Scientist: The target is a NIPSNAP domain-containing protein from Burkholderiaceae.

Target sequence: MEHIFIELWKFKDSWKNAGVDVRTQYVENLLPALQGLLSAGIEIVAWGYNDPGMDRRADYDAFGVYRMPNRALFDEFQKAVAGSGWYDYFEHVNAGGTLVSPPDMLRQHIQLVMPGAAPGSGN

Starting nanobody: QVQLVETGGGLVQPGGSLRLSCTASGFTDGNAMAHWVRQAPGKGLEWLSGIFGSGDIGFYADSVKGRFTISRDNAKNTLYLQMNSLQPDDTAVYFCAKYGRVPGEPAQLYWGQGTQVTVSS

Computed backbone of the complex, before any changes:
């Protein structure tokens, strides 16, 4: 089942204060991981900078939006980001899950029905 | 200190098979994403395969898909590349690369020193 994954990040001082050479090396070392994600079937829908004038703006600098082909890759992507050292350099939050049609979403909001919890939740 | 040590390279005839191993030591987190990369004589680095931390999902460049299989044994901190149907064009130095963390340092991608694979009749 397809999952949408949304991430927001902003620069930590550790990234801002790193030299250009350190930042370049980190990004170059990230390229094989990026190739792997694309080869596994993860789609980058968009990367962008968070508009500074946006109403109700999240306090983050950039966003990424992905389509994940299944739950396994949705879970593995999170582990891959953590293991790459991303969080040493960036403040980061995630959102995402399976899709709900607009009619179903609105009906569920009226009835206050919350679809499934995170993995490992009991019945 | 962090070390990645590749083994299993050597000389093999066309159509043959080899299994490369890469054993990691000195990491505080051994379950991160890992890769195999090669460099043929006079060429740049070519990414071949990667595997997620769980070991359940491997992925491949088109040039090796169907012939090479990546796997890992997290209990042994070891990454494997099974290479079948080898051809002279597969002749290269093969490197493993793995994300890891040493205490007090940022996580980063570490590289082995490489192992030579030569496919020749």
């Amino acid at each position: 089942m397809e999952h949408i994954f949304i991430e927001l990040w902003k620069f930590k001082d550790s990234w801002k204060n790193a030299g250009v050479d350190v930042r370049t090396q980190y990004v170059e070392n990230l390229l094989p991981a990026l190739q792997g994600l694309l080869s596994a079937g993860i789609e980058i829908v968009a990367w962008g900078y968070n508009d500074p004038g946006m109403d109700r703006r999240a306090d983050y600098d950039a966003f990424g939006v992905y389509r994940m082909p299944n739950r396994a890759l949705f879970d593995e992507f999170q582990k891959a980001v953590a293991g790459s050292g991303w969080y040493d350099y960036f403040e980061h939050v995630n959102a995402g899950g399976t899709l709900v049609s607009p009619p179903d979403m609105l009906r569920q909001h009226i009835q206050l029905v919350m679809p499934g919890a995170a993995p490992g939740s009991g019945n | 200190q962090v070390q990645l040590v590749e083994t299993g390279g050597g000389l093999v005839q066309p159509g043959g098979s080899l299994r490369l191993s890469c054993t990691a030591s000195g990491f505080t987190d051994g379950n991160a994403m890992a890769h195999w990369v090669r460099q043929a004589p006079g060429k740049g680095l070519e990414w071949l395969s990667g595997i997620f931390g769980s070991g359940d999902i491997g992925f491949y460049a088109d040039s090796v898909k169907g012939r090479f299989t990546i796997s890992r044994d997290n209990a042994k901190n070891t990454l494997y590349l099974q290479m079948n149907s080898l051809q002279p064009d597969d002749t290269a130095v093969y490197f493993c690369a793995k994300y890891g963390r040493v205490p007090g340092e940022p996580a980063q991608l570490y590289w082995g020193q490489g192992t030579q694979v030569t496919v020749s009749s």

Colleague: All structures and binding effects here are computed, not measured, and may be mistaken.

Scientist: Numbering sequentially along each chain, how does the nanobody variant Phe52→His with Ala107→Asn stack up against the start?

Colleague: Far behind in predicted binding. Originally, Phe52 in CDR2 nestles among target Leu37, Ala40, Leu73, Glu76 and Ala80, while Ala107 in CDR3 hydrogen-bonds through its backbone to target Asp88. The variant cannot be placed reliably. Polar histidine may suit that largely greasy patch poorly, but either swap could be responsible.

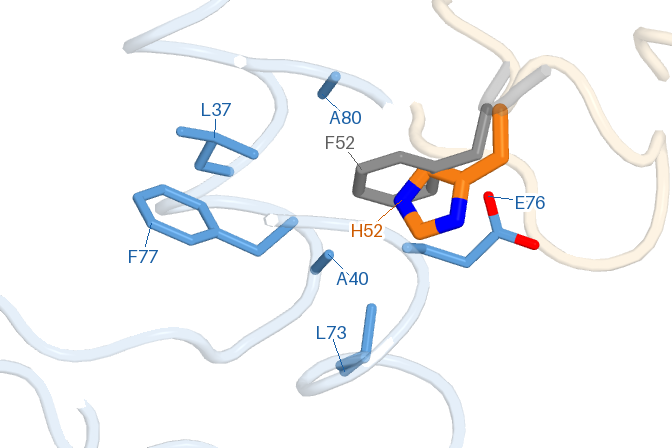
Phe52→His laid onto the starting pose, with the old side chain gray, the new one orange, and target residues including Leu37, Leu73 and Ala80 blue. Only one of the repeated predictions is pictured each time, with dashes for its possible hydrogen bonds; the description keeps to bonds found in a majority of the models.

Scientist: How would you characterise the impact of Gly30→Ser with Tyr99→Trp?

Colleague: The modelled complex is stabilised, making this the running best. Tyr99 hydrogen-bonds to target Asn29's backbone and touches Gly83 and Ser84. Tryptophan gives up that bond and lies against target Tyr26, Asn29, Leu30 and Ser84. Its broader ring probably buries more surface, since position 30 in CDR1 has no steady contact either way.

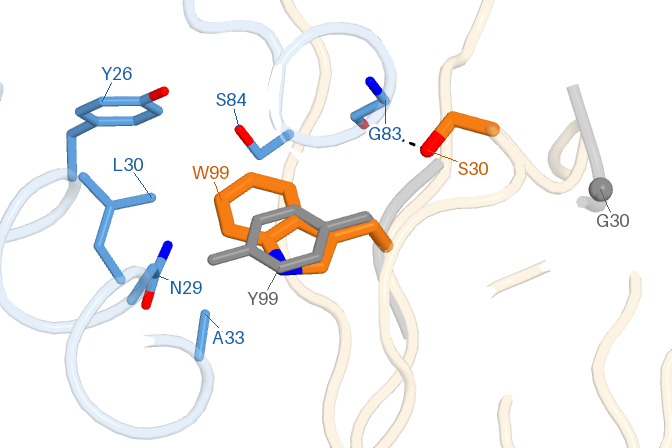
Tyr99→Trp and Gly30→Ser, with target Tyr26, Asn29, Leu30 and Ser84.

Scientist: Is Ala32→Gly with Asp56→Ser worse than the running best?

Colleague: No, it is predicted to bind better, and both swaps carry forward. Position 32 still just grazes target Gly83, but Ser56 gains a hydrogen bond to target Glu76, which aspartate may repel. Binder Met33 also gains contact with target Ala80, while binder Phe59 loses target Ser39. Neither swap can take sole credit.

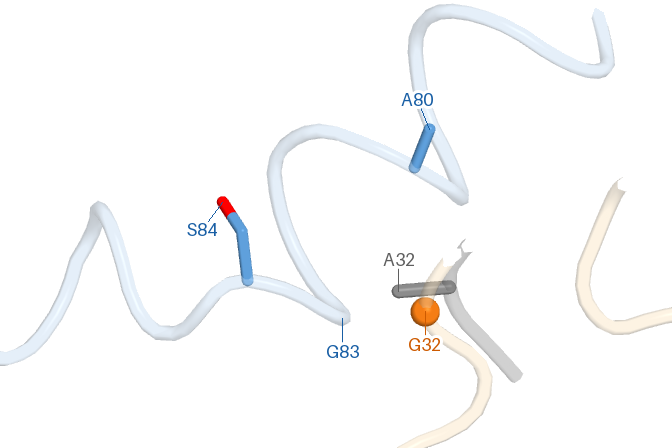
Ala32→Gly, with target Ala80, Gly83 and Ser84.

Scientist: Assess whether Gly32→Tyr with Leu109→Met damages binding.

Colleague: It does; predicted binding suffers badly. Methionine, like leucine, rests on target Asn29. Tyr32 presses against target Gly83, and a hydrogen bond that binder Ser30 makes to Gly83's backbone in the running best disappears. Binder Met33 also loses target Ala80, suggesting that the added bulk displaces CDR1.

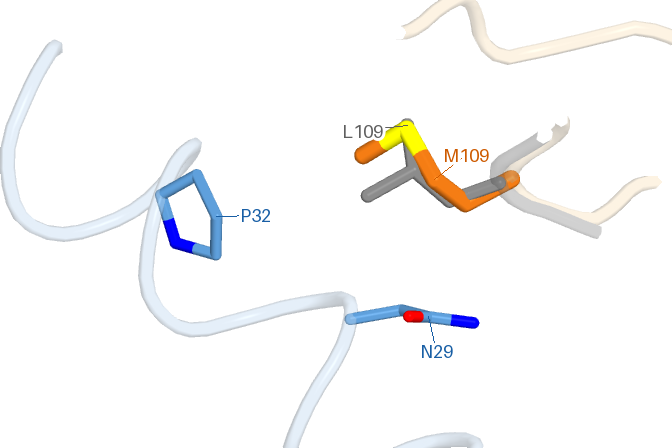
Leu109→Met, with target Asn29 and Pro32.

Scientist: How does Ser30→Asp with Trp99→Phe compare with the running best?

Colleague: Behind it, as modelled. Aspartate loses serine's bond to target Gly83, plausibly because its side chain cannot donate a hydrogen bond. The smaller phenylalanine keeps target Asn29, Leu30 and Ser84 but misses Tyr26. Either loss could matter.

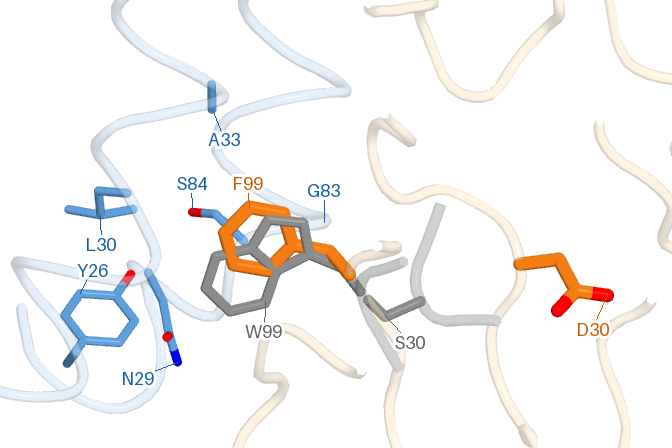
Trp99→Phe and Ser30→Asp, with target Tyr26, Leu30 and Gly83.

Scientist: What does Asn31→Ala with Ala107→Trp do to the bound state?

Colleague: It is predicted to be destabilised. Position 31 loses its faint contact with target Lys79 and Gly83. Trp107 leans on target Gly83 and Gly85 instead of bonding to Asp88. Binder Ser30 loses its hydrogen bond and binder Pro106 leaves target Tyr89, so the large ring may crowd its surroundings.

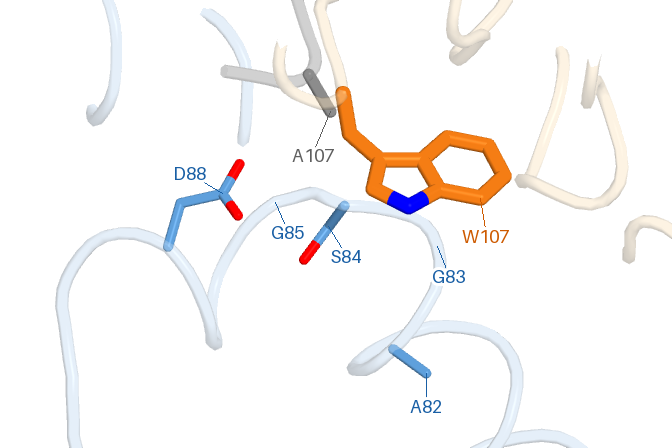
Ala107→Trp, with target Gly83, Gly85 and Asp88.

Scientist: Is Phe59→Met worse at binding than the running best?

Colleague: No, it is computed to be better and becomes the running best. Both side chains, in CDR2, cover target Gly36 and Ala40, so the contacts don't explain the gain. Perhaps flexible methionine fits these small helix residues more closely than a rigid ring.

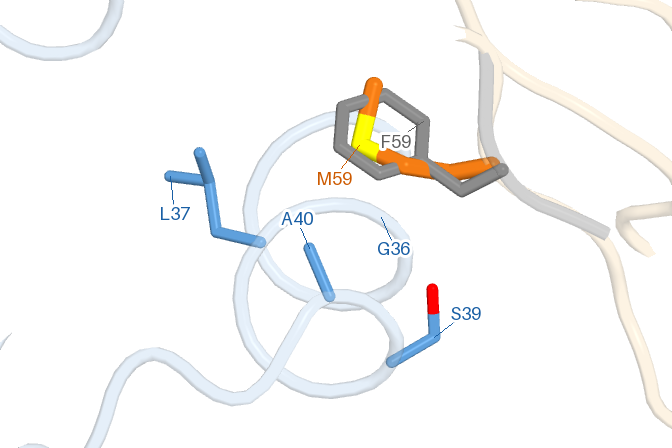
Phe59→Met, with target Gly36, Ser39 and Ala40.

Scientist: Does Phe52→Tyr damage binding?

Colleague: It does; predicted binding suffers. The ring keeps target Leu73, Glu76 and Ala80 but loses Leu37, and binder Met33 loses target Leu37 and Ala80. New contacts, from binder Ile57 to target Glu76 and binder Tyr60's backbone to target Ser39, don't compensate. The extra hydroxyl probably fits this hydrophobic patch poorly.

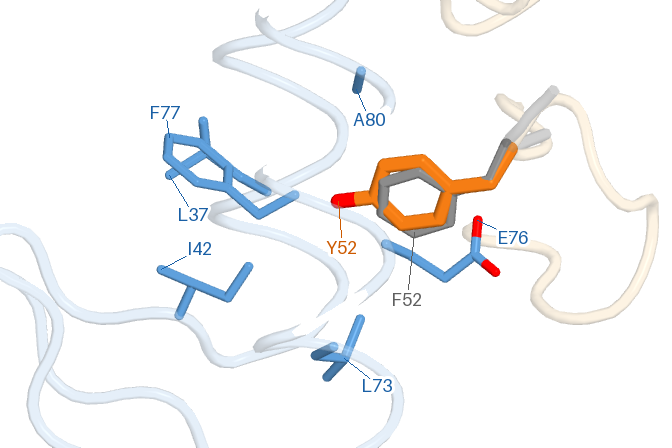
Phe52→Tyr, with target Leu37, Leu73, Glu76 and Ala80.

Scientist: Where does Asn31→Thr with Leu109→His stand against the running best?

Colleague: Behind it in the predictions. Threonine brushes target Lys79 and Gly83 as asparagine does, and histidine stays against target Asn29, adding a hydrogen bond. However, binder Ser30 loses its bond to target Gly83, and the new bond may not repay the cost of taking histidine out of water.

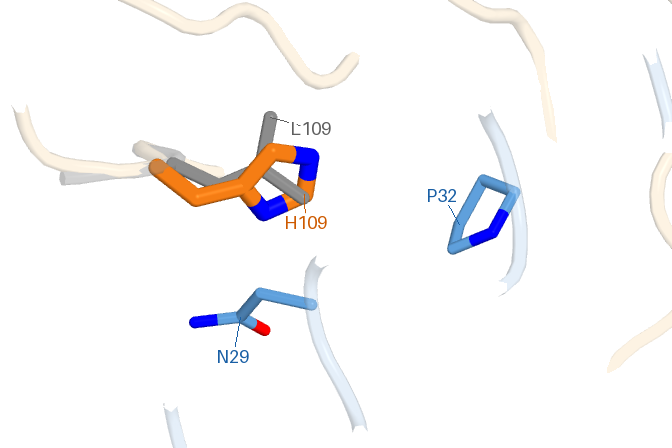
Leu109→His, with target Asn29 and Pro32.

Scientist: How does Pro106→Met affect the bound state?

Colleague: Its computed stability is about the same, so proline stays. Both residues sit against target Asp88 and Tyr89, and the longer side chain finds no new partner.

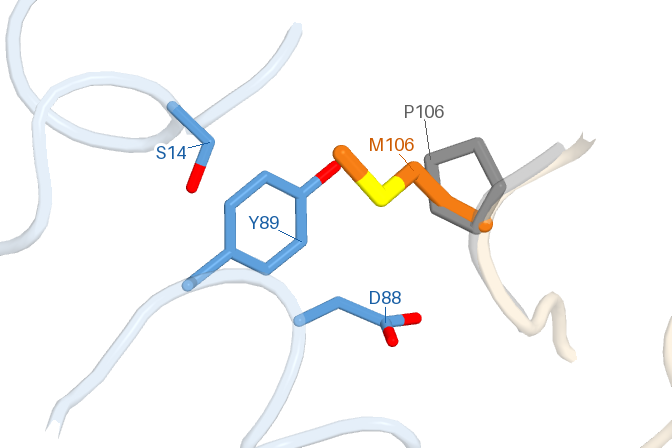
Pro106→Met, with target Asp88 and Tyr89.

Scientist: Is Gly32→Val with Trp99→Tyr worse than the running best?

Colleague: Yes, far worse in predicted binding. Tyrosine regains its bond to target Asn29's backbone but gives up Tyr26 and Leu30. Valine presses on target Gly83, binder Ser30 loses its bond there, and binder Met33 leaves target Leu37 and Ala80. The resemblance to the Tyr32 variant suggests there is little room at position 32.

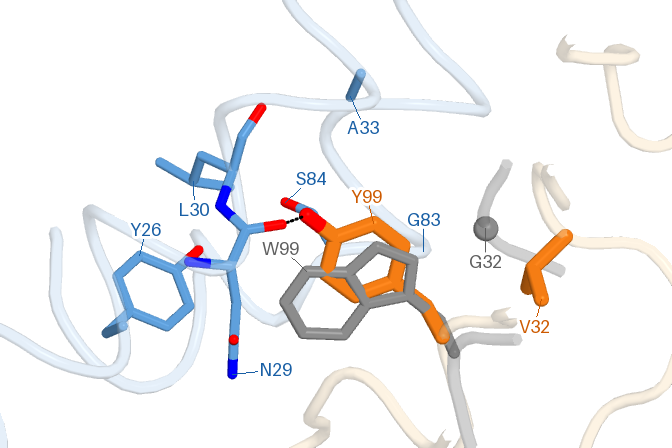
Trp99→Tyr and Gly32→Val, with target Tyr26, Asn29, Leu30 and Gly83.

Scientist: Assess whether Ser30→Asp with Leu109→Met harms binding.

Colleague: It does; modelled binding weakens. Methionine preserves the contact with target Asn29, but Asp30 again lets go of target Gly83, and binder Met33 loses target Leu37. That points towards aspartate, although neither swap is tested alone.

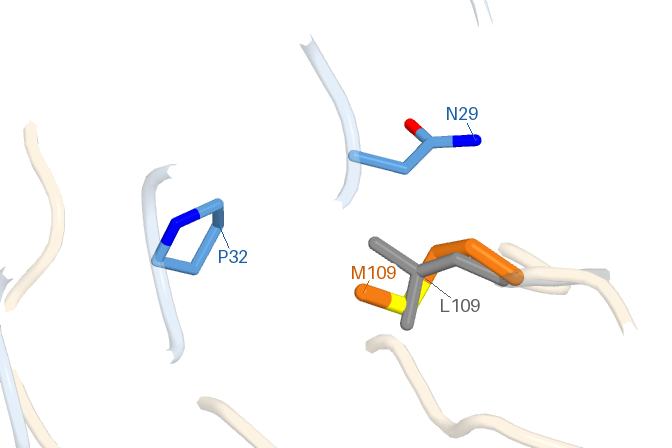
Leu109→Met, with target Asn29 and Pro32.

Scientist: How does Met33→Phe with Ser54→Phe stack up?

Colleague: Far behind the running best, by prediction. Met33 spans target Ala33, Leu37 and Ala80, whereas phenylalanine reaches only Pro32 and Ala33. Phe54 merely skims target Glu76, lacking the hydroxyl for serine's hydrogen bond, and binder His35 loses target Ala33. Losing both a bridge between helices and a polar anchor is probably costly.

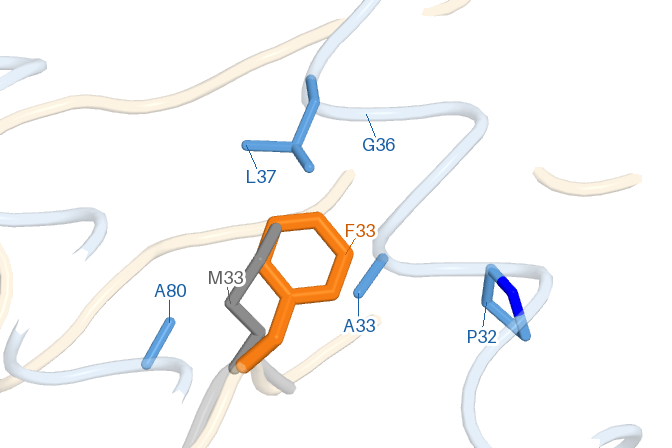
Met33→Phe, with target Pro32, Ala33, Leu37 and Ala80.

Scientist: How would you characterise the effect of Glu105→Lys with Ala107→Thr?

Colleague: Predicted stability is essentially unaltered, and neither swap is kept. Position 105 has no steady contact with either charge. Thr107 trades the backbone bond to target Asp88 for contact with Ser84 and Gly85. Binder Arg101 loses its salt bridge to Asp88, and binder Pro106 leaves that residue too. Either the new packing compensates or those links contribute little.

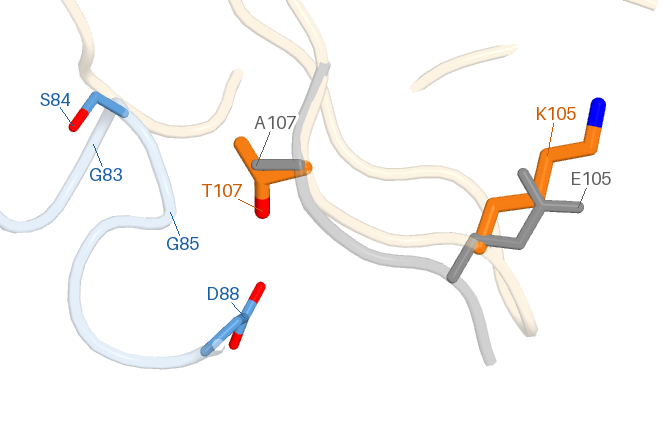
Ala107→Thr and Glu105→Lys, with target Ser84, Gly85 and Asp88.

Scientist: Is Met33→Glu with Ala34→Glu worse at binding?

Colleague: Yes, it is expected to be worse. Glu33 keeps target Ala33 and Ala80 but loses Leu37, while position 34 stays out of contact. Binder Ser30, His35 and Phe52 lose links to target Gly83, Ala33 and Leu37 respectively. Charge probably suits this nonpolar surface poorly, though Glu34 could also disturb the nanobody itself.

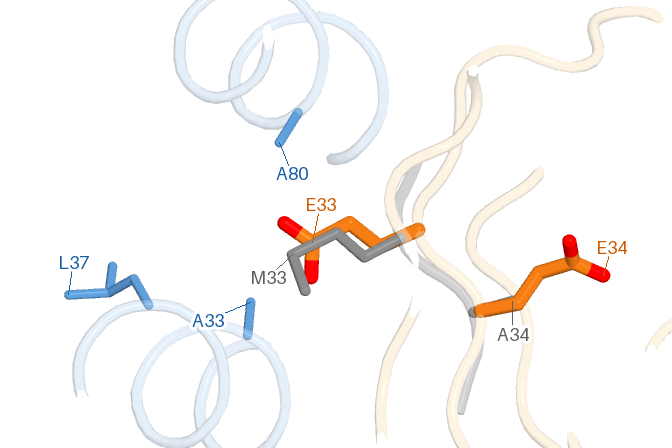
Met33→Glu and Ala34→Glu, with target Ala33, Leu37 and Ala80.

Scientist: Does His35→Leu damage binding?

Colleague: It does; computed binding suffers. Histidine touches target Pro32 and Ala33, leucine only Pro32, and binder Met33 loses target Ala80. The flat ring may both fit the helix and support its neighbour.

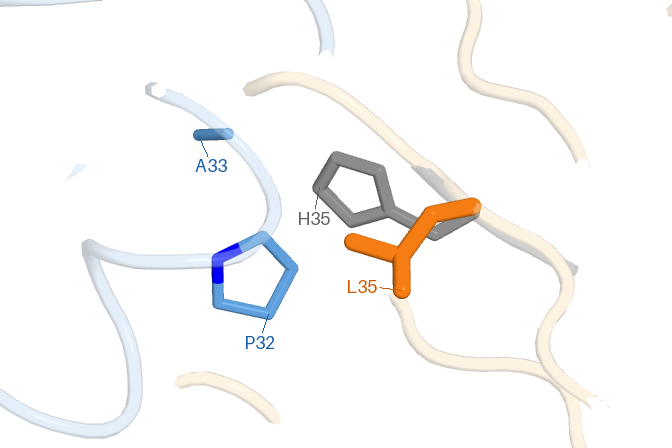
His35→Leu, with target Pro32 and Ala33.

Scientist: Which design is best overall?

Colleague: The one carrying Gly30→Ser, Ala32→Gly, Asp56→Ser, Phe59→Met and Tyr99→Trp. It is predicted to bind far better than the start, with a confidently modelled interface.

Its sequence: QVQLVETGGGLVQPGGSLRLSCTASGFTDSNGMAHWVRQAPGKGLEWLSGIFGSGSIGMYADSVKGRFTISRDNAKNTLYLQMNSLQPDDTAVYFCAKWGRVPGEPAQLYWGQGTQVTVSS

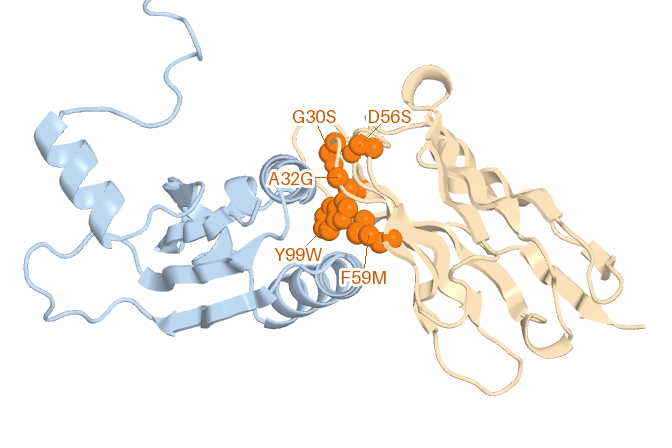
The whole final complex, with the target pale blue, the binder pale orange and side chains that differ from the start as orange spheres.

Scientist: What does this target want from a binder?

Colleague: The predictions favour closely fitted, mostly hydrophobic cover for its helices. Binder Met33 and Phe52 share target Leu37 and Ala80, the broad Trp99 reaches target Tyr26 and Leu30, and the flexible Met59 covers target Gly36 and Ala40. Binder His35 lays a ring against target Pro32, as does the untested framework residue Trp47.

Around that core, they favour small residues: serines at 54 and 56 to bond with target Glu76, serine at 30 for target Gly83's backbone, and glycine at 32. Those preferences, like the one for Trp99, come from paired swaps and are less certain. Binder positions 105 to 107 tolerate some change.

They disfavour bulk at 32, 54 or 107, acidic side chains at 30, 33 or 56, and a more polar ring at 52. An added hydrogen bond is no assurance of better predicted binding when hydrophobic contacts are lost to make it.